# Substitutions in a minibinder against a LysM protein

The binder covers two patches on a LysM peptidoglycan-binding domain-containing protein from Eubacteriales. One combines tyrosines, basic side chains and exposed backbone, while the other is aromatic and aliphatic, with charged residues alongside.

Target sequence: MNFDTCNGVIHVVKRGDTLYKLSRIYKVKLSDIISANPYINVYNMQPGDEVCIPVIMEEDFLIYTVQDGDTFEDVLKNTGVSPDDLFKFNPDLYKMALAADMEIKYVDFQK

Starting binder sequence: SRKEKIEEVKKQIEETLKYKEELEIKLQEAIDKDNPAEVKRLLRLSKEADKRLKKLFRKLIKLTN

Backbone model:
């Protein structure tokens, strides 16, 4: 029941797991793991419990190749993603100047 | 200057991201202590930090346009 709508991977809890540990392994926010598992008692996880980890699979990412003269606004228009998702999927991008041939990861949430 | 504003926004983004990471550590500590009130408080702070980050990203995009 709880996993009919898991947009990610199912993790089987092992002895010693914590949600923070899982958040580091899978590179997702702990708060997002909590949100993805509304029926889990986070205070009493047991080995064998199943946890939905809302990780985006590598094969689901699309690549936008930056064109000469692109601004961040152009990238947003051409990928259709929000500013949050742009910088979430490309964590160091906010520090950088865009240059032609840079590859930007994004997801098309419309499919 | 515009360049100085861009660098200040980048600094504020970095600080907010570090703050969010610290909230994640505290969130697990509160879970370990079976402290639901503290978990709710930290989740609220995380949502507020998310809202601040959204505003900073929009500001950065406008400044670099």
């Amino acid at each position: 029941m709880n996993f009919d709508t898991c947009n990610g991977v199912i993790h089987v809890v092992k002895r010693g797991d914590t949600l923070y540990k899982l958040s580091r392994i899978y590179k997702v926010k702990l708060s997002d793991i909590i949100s993805a598992n509304p029926y889990i008692n986070v205070y009493n996880m047991q080995p064998g419990d199943e946890v939905c980890i809302p990780v985006i699979m590598e094969e689901d990412f699309l690549i936008y190749t930056v064109q000469d003269g692109d601004t961040f606004e152009d990238v947003l228009k051409n990928t259709g993603v929000s500013p949050d998702d742009l910088f979430k999927f490309n964590p160091d991008l906010y520090k950088m100047a865009l240059a032609a041939d840079m590859e930007i990861k994004y997801v098309d949430f419309q499919k | 200057s515009r360049k100085e504003k861009i660098e200040e926004v980048k600094k504020q983004i970095e600080e907010t991201l570090k703050y969010k990471e610290e909230l994640e550590i505290k969130l697990q500590e509160a879970i370990d202590k079976d402290n639901p009130a503290e978990v709710k408080r930290l989740l609220r702070l995380s949502k507020e930090a998310d809202k601040r980050l959204k505003k900073l990203f929009r500001k950065l995009i406008k400044l670099t346009n």

The 65-residue binder has two helices. The first runs from target Y94 and K95 past target K29, L30 and Y20, and the second returns from target Y43 toward target F87 and F72. Every structure and every effect on binding described here is computed, not measured. Each variant is compared with its parent, the best design up to that point.

## 1. E24H and Q28N

What follows when E24H and Q28N alter the first helix?

Prediction: The variant ranks lower. Binder E24 hydrogen-bonds to the backbone of target L30 and S31, and binder Q28 to that of target L19 and Y20. Both replacements touch target L30 but make none of these bonds, which probably accounts for the decline.

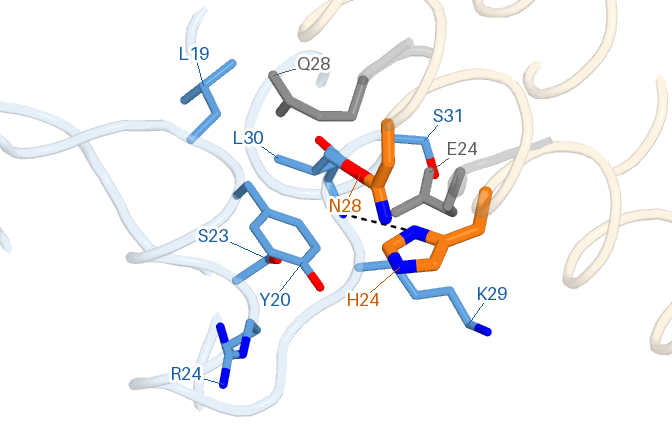
E24H and Q28N, with old side chains in gray, new ones in orange, and target residues including L19, Y20, L30 and S31 in blue. Each close-up shows one of several predicted models, with close polar atoms joined by dashes; the description keeps to bonds found in a majority of the models.

## 2. E14M and E24Q

How does removing two negative charges through E14M and E24Q affect the design?

Prediction: The pair is computed to be unfavorable. Binder position 14 only grazes target Y94 either way. Binder Q24 keeps the backbone hydrogen bonds but loses contact with target K29, suggesting that a negative charge matters beside this lysine.

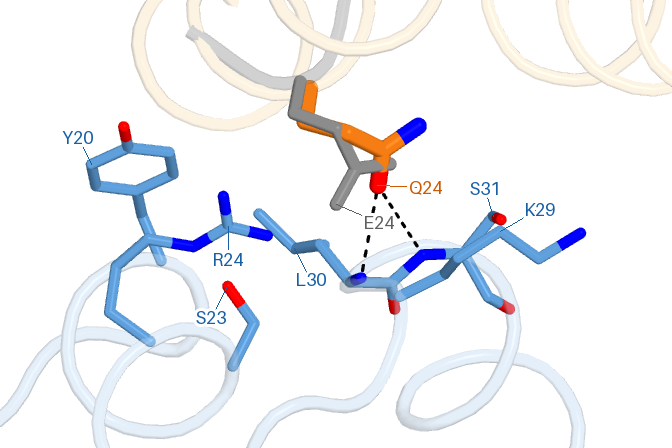
E24Q beside target Y20, K29, L30 and S31.

## 3. E21F and S46H

What do the rings introduced by E21F and S46H do?

Prediction: They are predicted to impair binding greatly. Binder F21 gives up glutamate's salt bridge to target R24, while binder H46 presses more closely on target S31 than serine does. Binder E24 also loses its bond to the target L30 backbone, so the cost may include disturbing a neighbor.

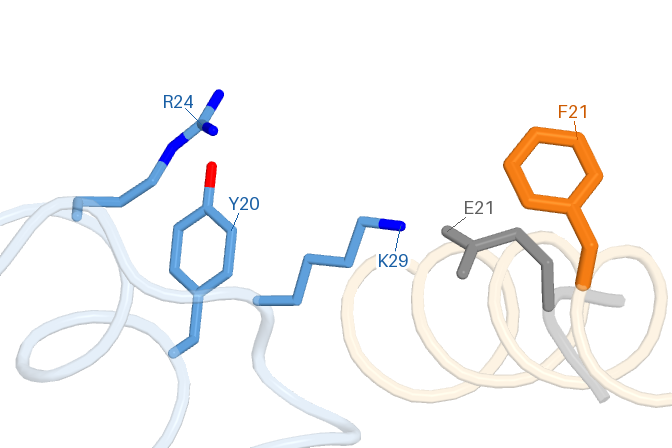
E21F with target Y20, R24 and K29.

## 4. Q28M and I61R

How does the binder fare with Q28M and I61R?

Prediction: It ranks far lower. The variant cannot be placed reliably, so its contacts are unknown. Methionine cannot reproduce the hydrogen bonds of binder Q28, and arginine brings a charge to where binder I61 nestles among target F72, L76, P83 and F87. Either could be responsible.

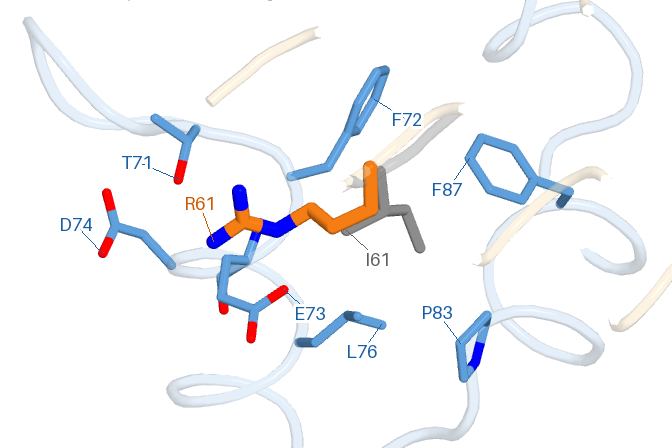
I61R, overlaid on the parent's pose, among target F72, L76, P83 and F87.

## 5. L43Q and N65H

What is the effect of L43Q together with N65H at the binder's end?

Prediction: The combination is predicted to be deleterious. Binder L43 rests against target S31, whereas glutamine only skims that area. At binder position 65, a hydrogen bond moves from target T71 to target E73. Looser packing is a plausible cause, though the two substitutions cannot be separated.

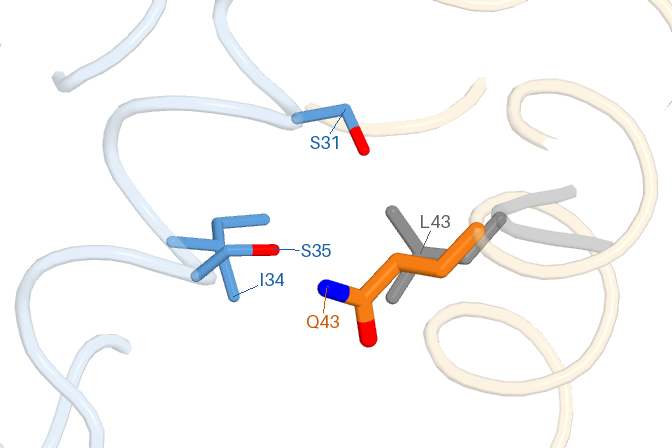
L43Q near target S31, I34 and S35.

## 6. I25V and P36L

Where does a variant carrying I25V and P36L rank?

Prediction: It ranks about level with the parent. Binder position 25 loses steady contact with target Y20, and position 36 with target Y43. These contacts may be dispensable, or offset by a new hydrogen bond from binder E24 to target S31. The parent is retained.

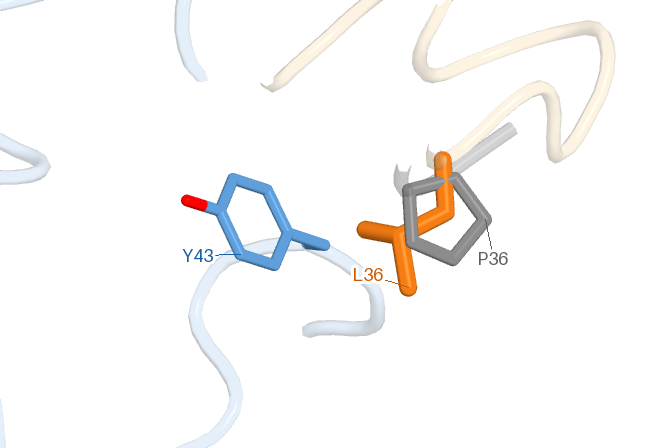
P36L beside target Y43.

## 7. E24K and R58N

What happens when the charge reversal E24K accompanies R58N?

Prediction: The result is computed to be strongly unfavorable. Binder K24 loses the backbone hydrogen bonds, the binder shifts, and its E21 parts from target R24. Binder position 58 hardly reaches target P83 before or after, so repulsion between the new lysine and target K29 seems the likelier trigger.

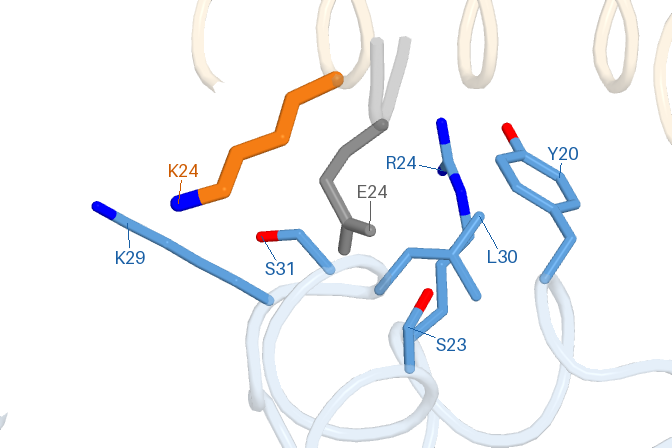
E24K with target R24, K29, L30 and S31.

## 8. K10R and I61V

How do the conservative substitutions K10R and I61V compare with the parent?

Prediction: They are predicted to improve binding. Binder K10 hydrogen-bonds to the backbone of target K95, whereas arginine's broader head reaches that of target Y94 and M96. The smaller binder V61 loses target P83 but stays in the hydrophobic patch. Meanwhile binder F57 gains contact with target P83 and D84, and binder L60 with target F87. Either substitution may contribute, and both pass into the new parent.

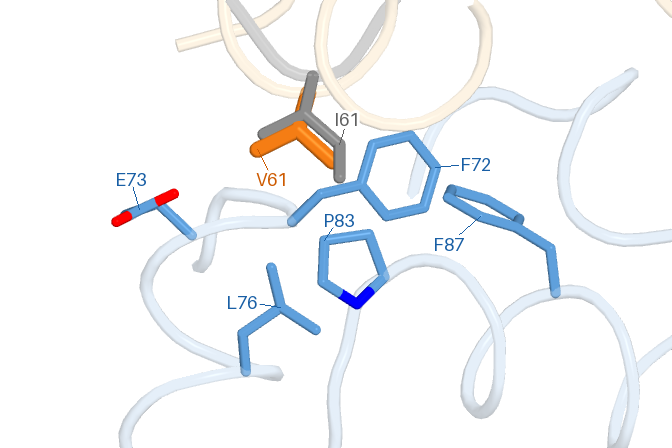
I61V among target F72, E73, L76, P83 and F87.

## 9. E21D and N35D

What comes of introducing aspartates through E21D and N35D?

Prediction: The pair is predicted to be neutral and is not kept. The shorter binder D21 loses a hydrogen bond to target Y20 and the salt bridge to target R24, so neither appears essential. Binder position 35 remains at the fringe of target Y43.

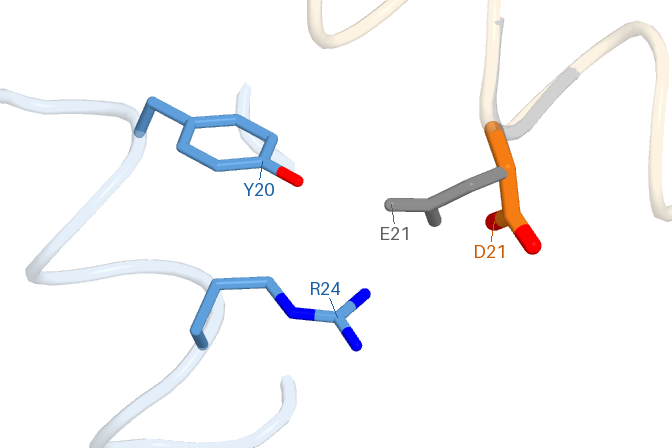
E21D with target Y20 and R24.

## 10. K20R and D34R

Do the arginines of K20R and D34R change the ranking?

Prediction: The ranking is essentially unchanged, and the parent stays. Binder R20 gains contact with target K29 but still sets one positive charge beside another. Binder R34 keeps its contact with target Y43 and adds a hydrogen bond to that residue's backbone, without evident net benefit.

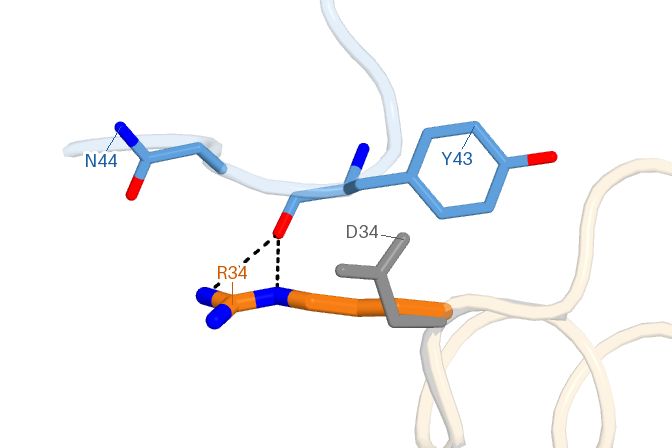
D34R beside target Y43 and N44.

## 11. R10A and L43K

How does the design respond to R10A with L43K?

Prediction: The pair is predicted to be highly deleterious. Binder A10 cannot bond to the backbone of target Y94 and M96 as arginine does. Binder K43 retains target I34 but loses target S31, and puts a charge in leucine's place. Both changes could plausibly hurt.

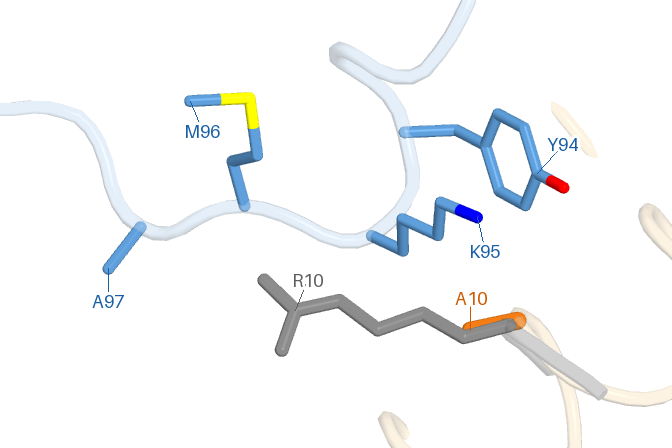
R10A with target Y94, K95 and M96.

## 12. E24Y and Q28V

What results from the more hydrophobic pair E24Y and Q28V?

Prediction: This variant ranks lower. Binder Y24 only brushes target S23 and L30, and binder V28 leans on target Y20. As in variant 1, both positions lose their bonds to the target backbone, which nonpolar contact apparently does not replace.

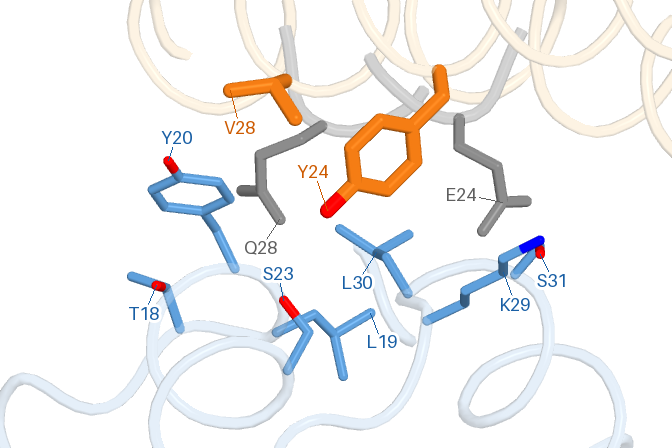
E24Y and Q28V near target L19, Y20, S23 and L30.

## 13. E21P and E24D

What do E21P and E24D do within the first helix?

Prediction: They are predicted to be neutral and are not carried forward. Binder P21 loses the links to target Y20 and R24, and proline usually strains a helix. Binder D24 keeps the charge and the bond to the target L30 backbone. It loses the bond to target S31, but binder S46 now bonds to that serine, perhaps compensating.

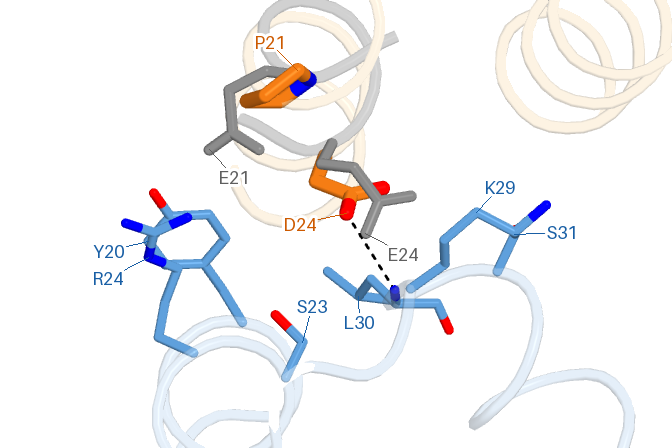
E24D and E21P with target Y20, R24, L30 and S31.

## 14. D34V and T64Y

How do D34V and T64Y affect the interface?

Prediction: They are computed to be unfavorable. Binder V34 still meets target Y43, and binder Y64 adds target A97 to threonine's contact with target F72. One backbone bond from binder R10 switches from target M96 to K95. These contacts do not clearly explain the decline.

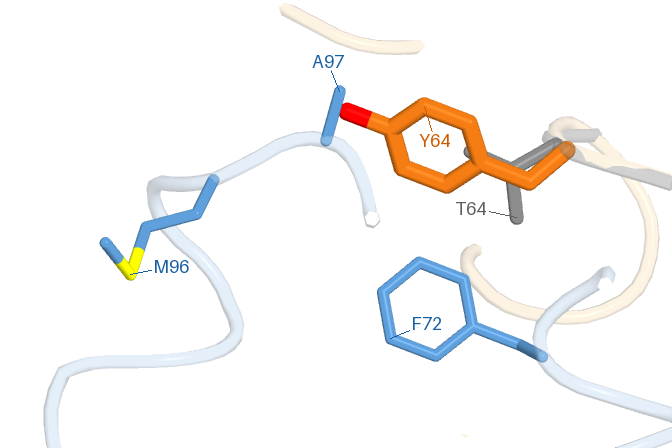
T64Y near target F72, M96 and A97.

## 15. P36K and R58K

What difference do the lysines of P36K and R58K make?

Prediction: The variant ranks about the same, leaving the parent in place. Binder K36 preserves contact with target Y43, and binder K58 with target P83. Together with variant 6, this suggests that binder position 36 is tolerant.

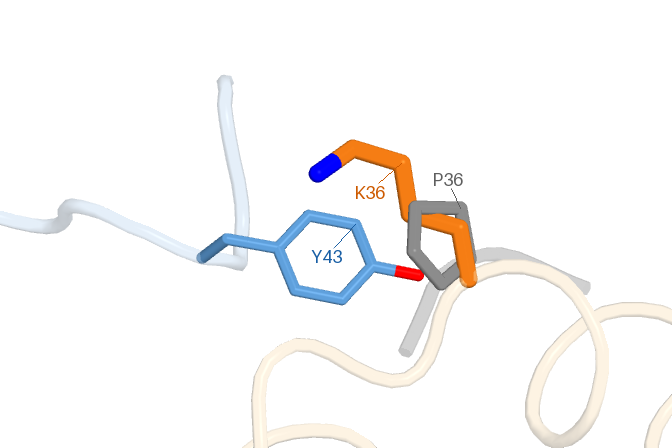
P36K beside target Y43.

## 16. K20E and E24D

What happens when K20E is combined with E24D?

Prediction: The pair is predicted to be beneficial, and both substitutions are kept. Binder E20 replaces a like-charge encounter with a salt bridge to target K29, while binder D24 still bonds to the target L30 backbone. Binder S46 gains a hydrogen bond to target S31 and binder D50 a salt bridge to target K88, although binder E21 releases target Y20 and R24. Since E24D also appears in neutral variant 13, the charge reversal is a plausible explanation, but neither substitution is tested alone.

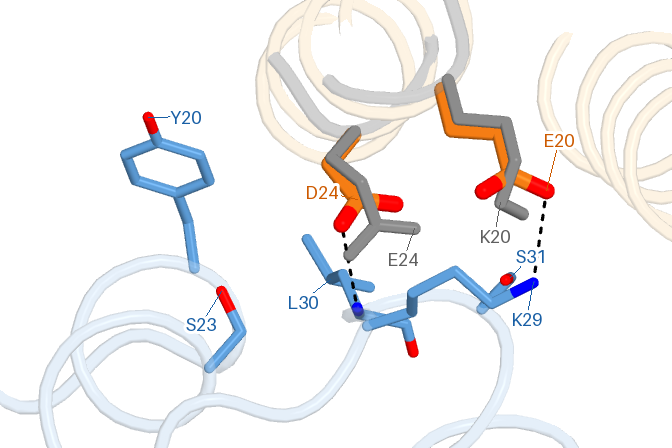
E24D and K20E with target Y20, K29, L30 and S31.

## The resulting design

Variant 16 is the best overall. It carries K10R, K20E, E24D and I61V, ranks far higher than the starting binder, and has a confidently predicted interface.

Final binder sequence: SRKEKIEEVRKQIEETLKYEEELDIKLQEAIDKDNPAEVKRLLRLSKEADKRLKKLFRKLVKLTN

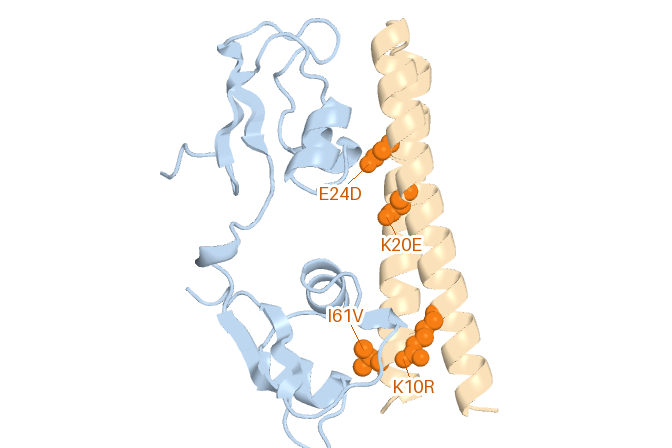
The final complex, with the target in pale blue, the binder in pale orange, and side chains that differ from the start as orange spheres.

## What this target wants from a binder

Because the substitutions come in pairs, preferences at single positions are inferences. Around target K29, the predictions favor acidic side chains at binder positions 20 and 24, with binder D50 supplying another salt bridge. They also favor side chains that hydrogen-bond to exposed backbone: binder D24 or E24 to target L30, binder Q28 to target L19 and Y20, and binder R10 to target Y94 and M96.

Over target F72, L76, P83 and F87, the favored surface is hydrophobic, with a compact valine at binder position 61 supported by binder F57 and L60. Leucine appears to suit binder position 43, beside target S31 and I34. Binder positions 25, 35 and 36 seem more forgiving.

The predictions disfavor variants that remove the binder's acid at 24, replace its Q28, truncate its R10, make position 43 polar or put a charge at 61. Variants with added rings at binder positions 21, 46 or 64 also rank lower, even where the ring makes extra contact.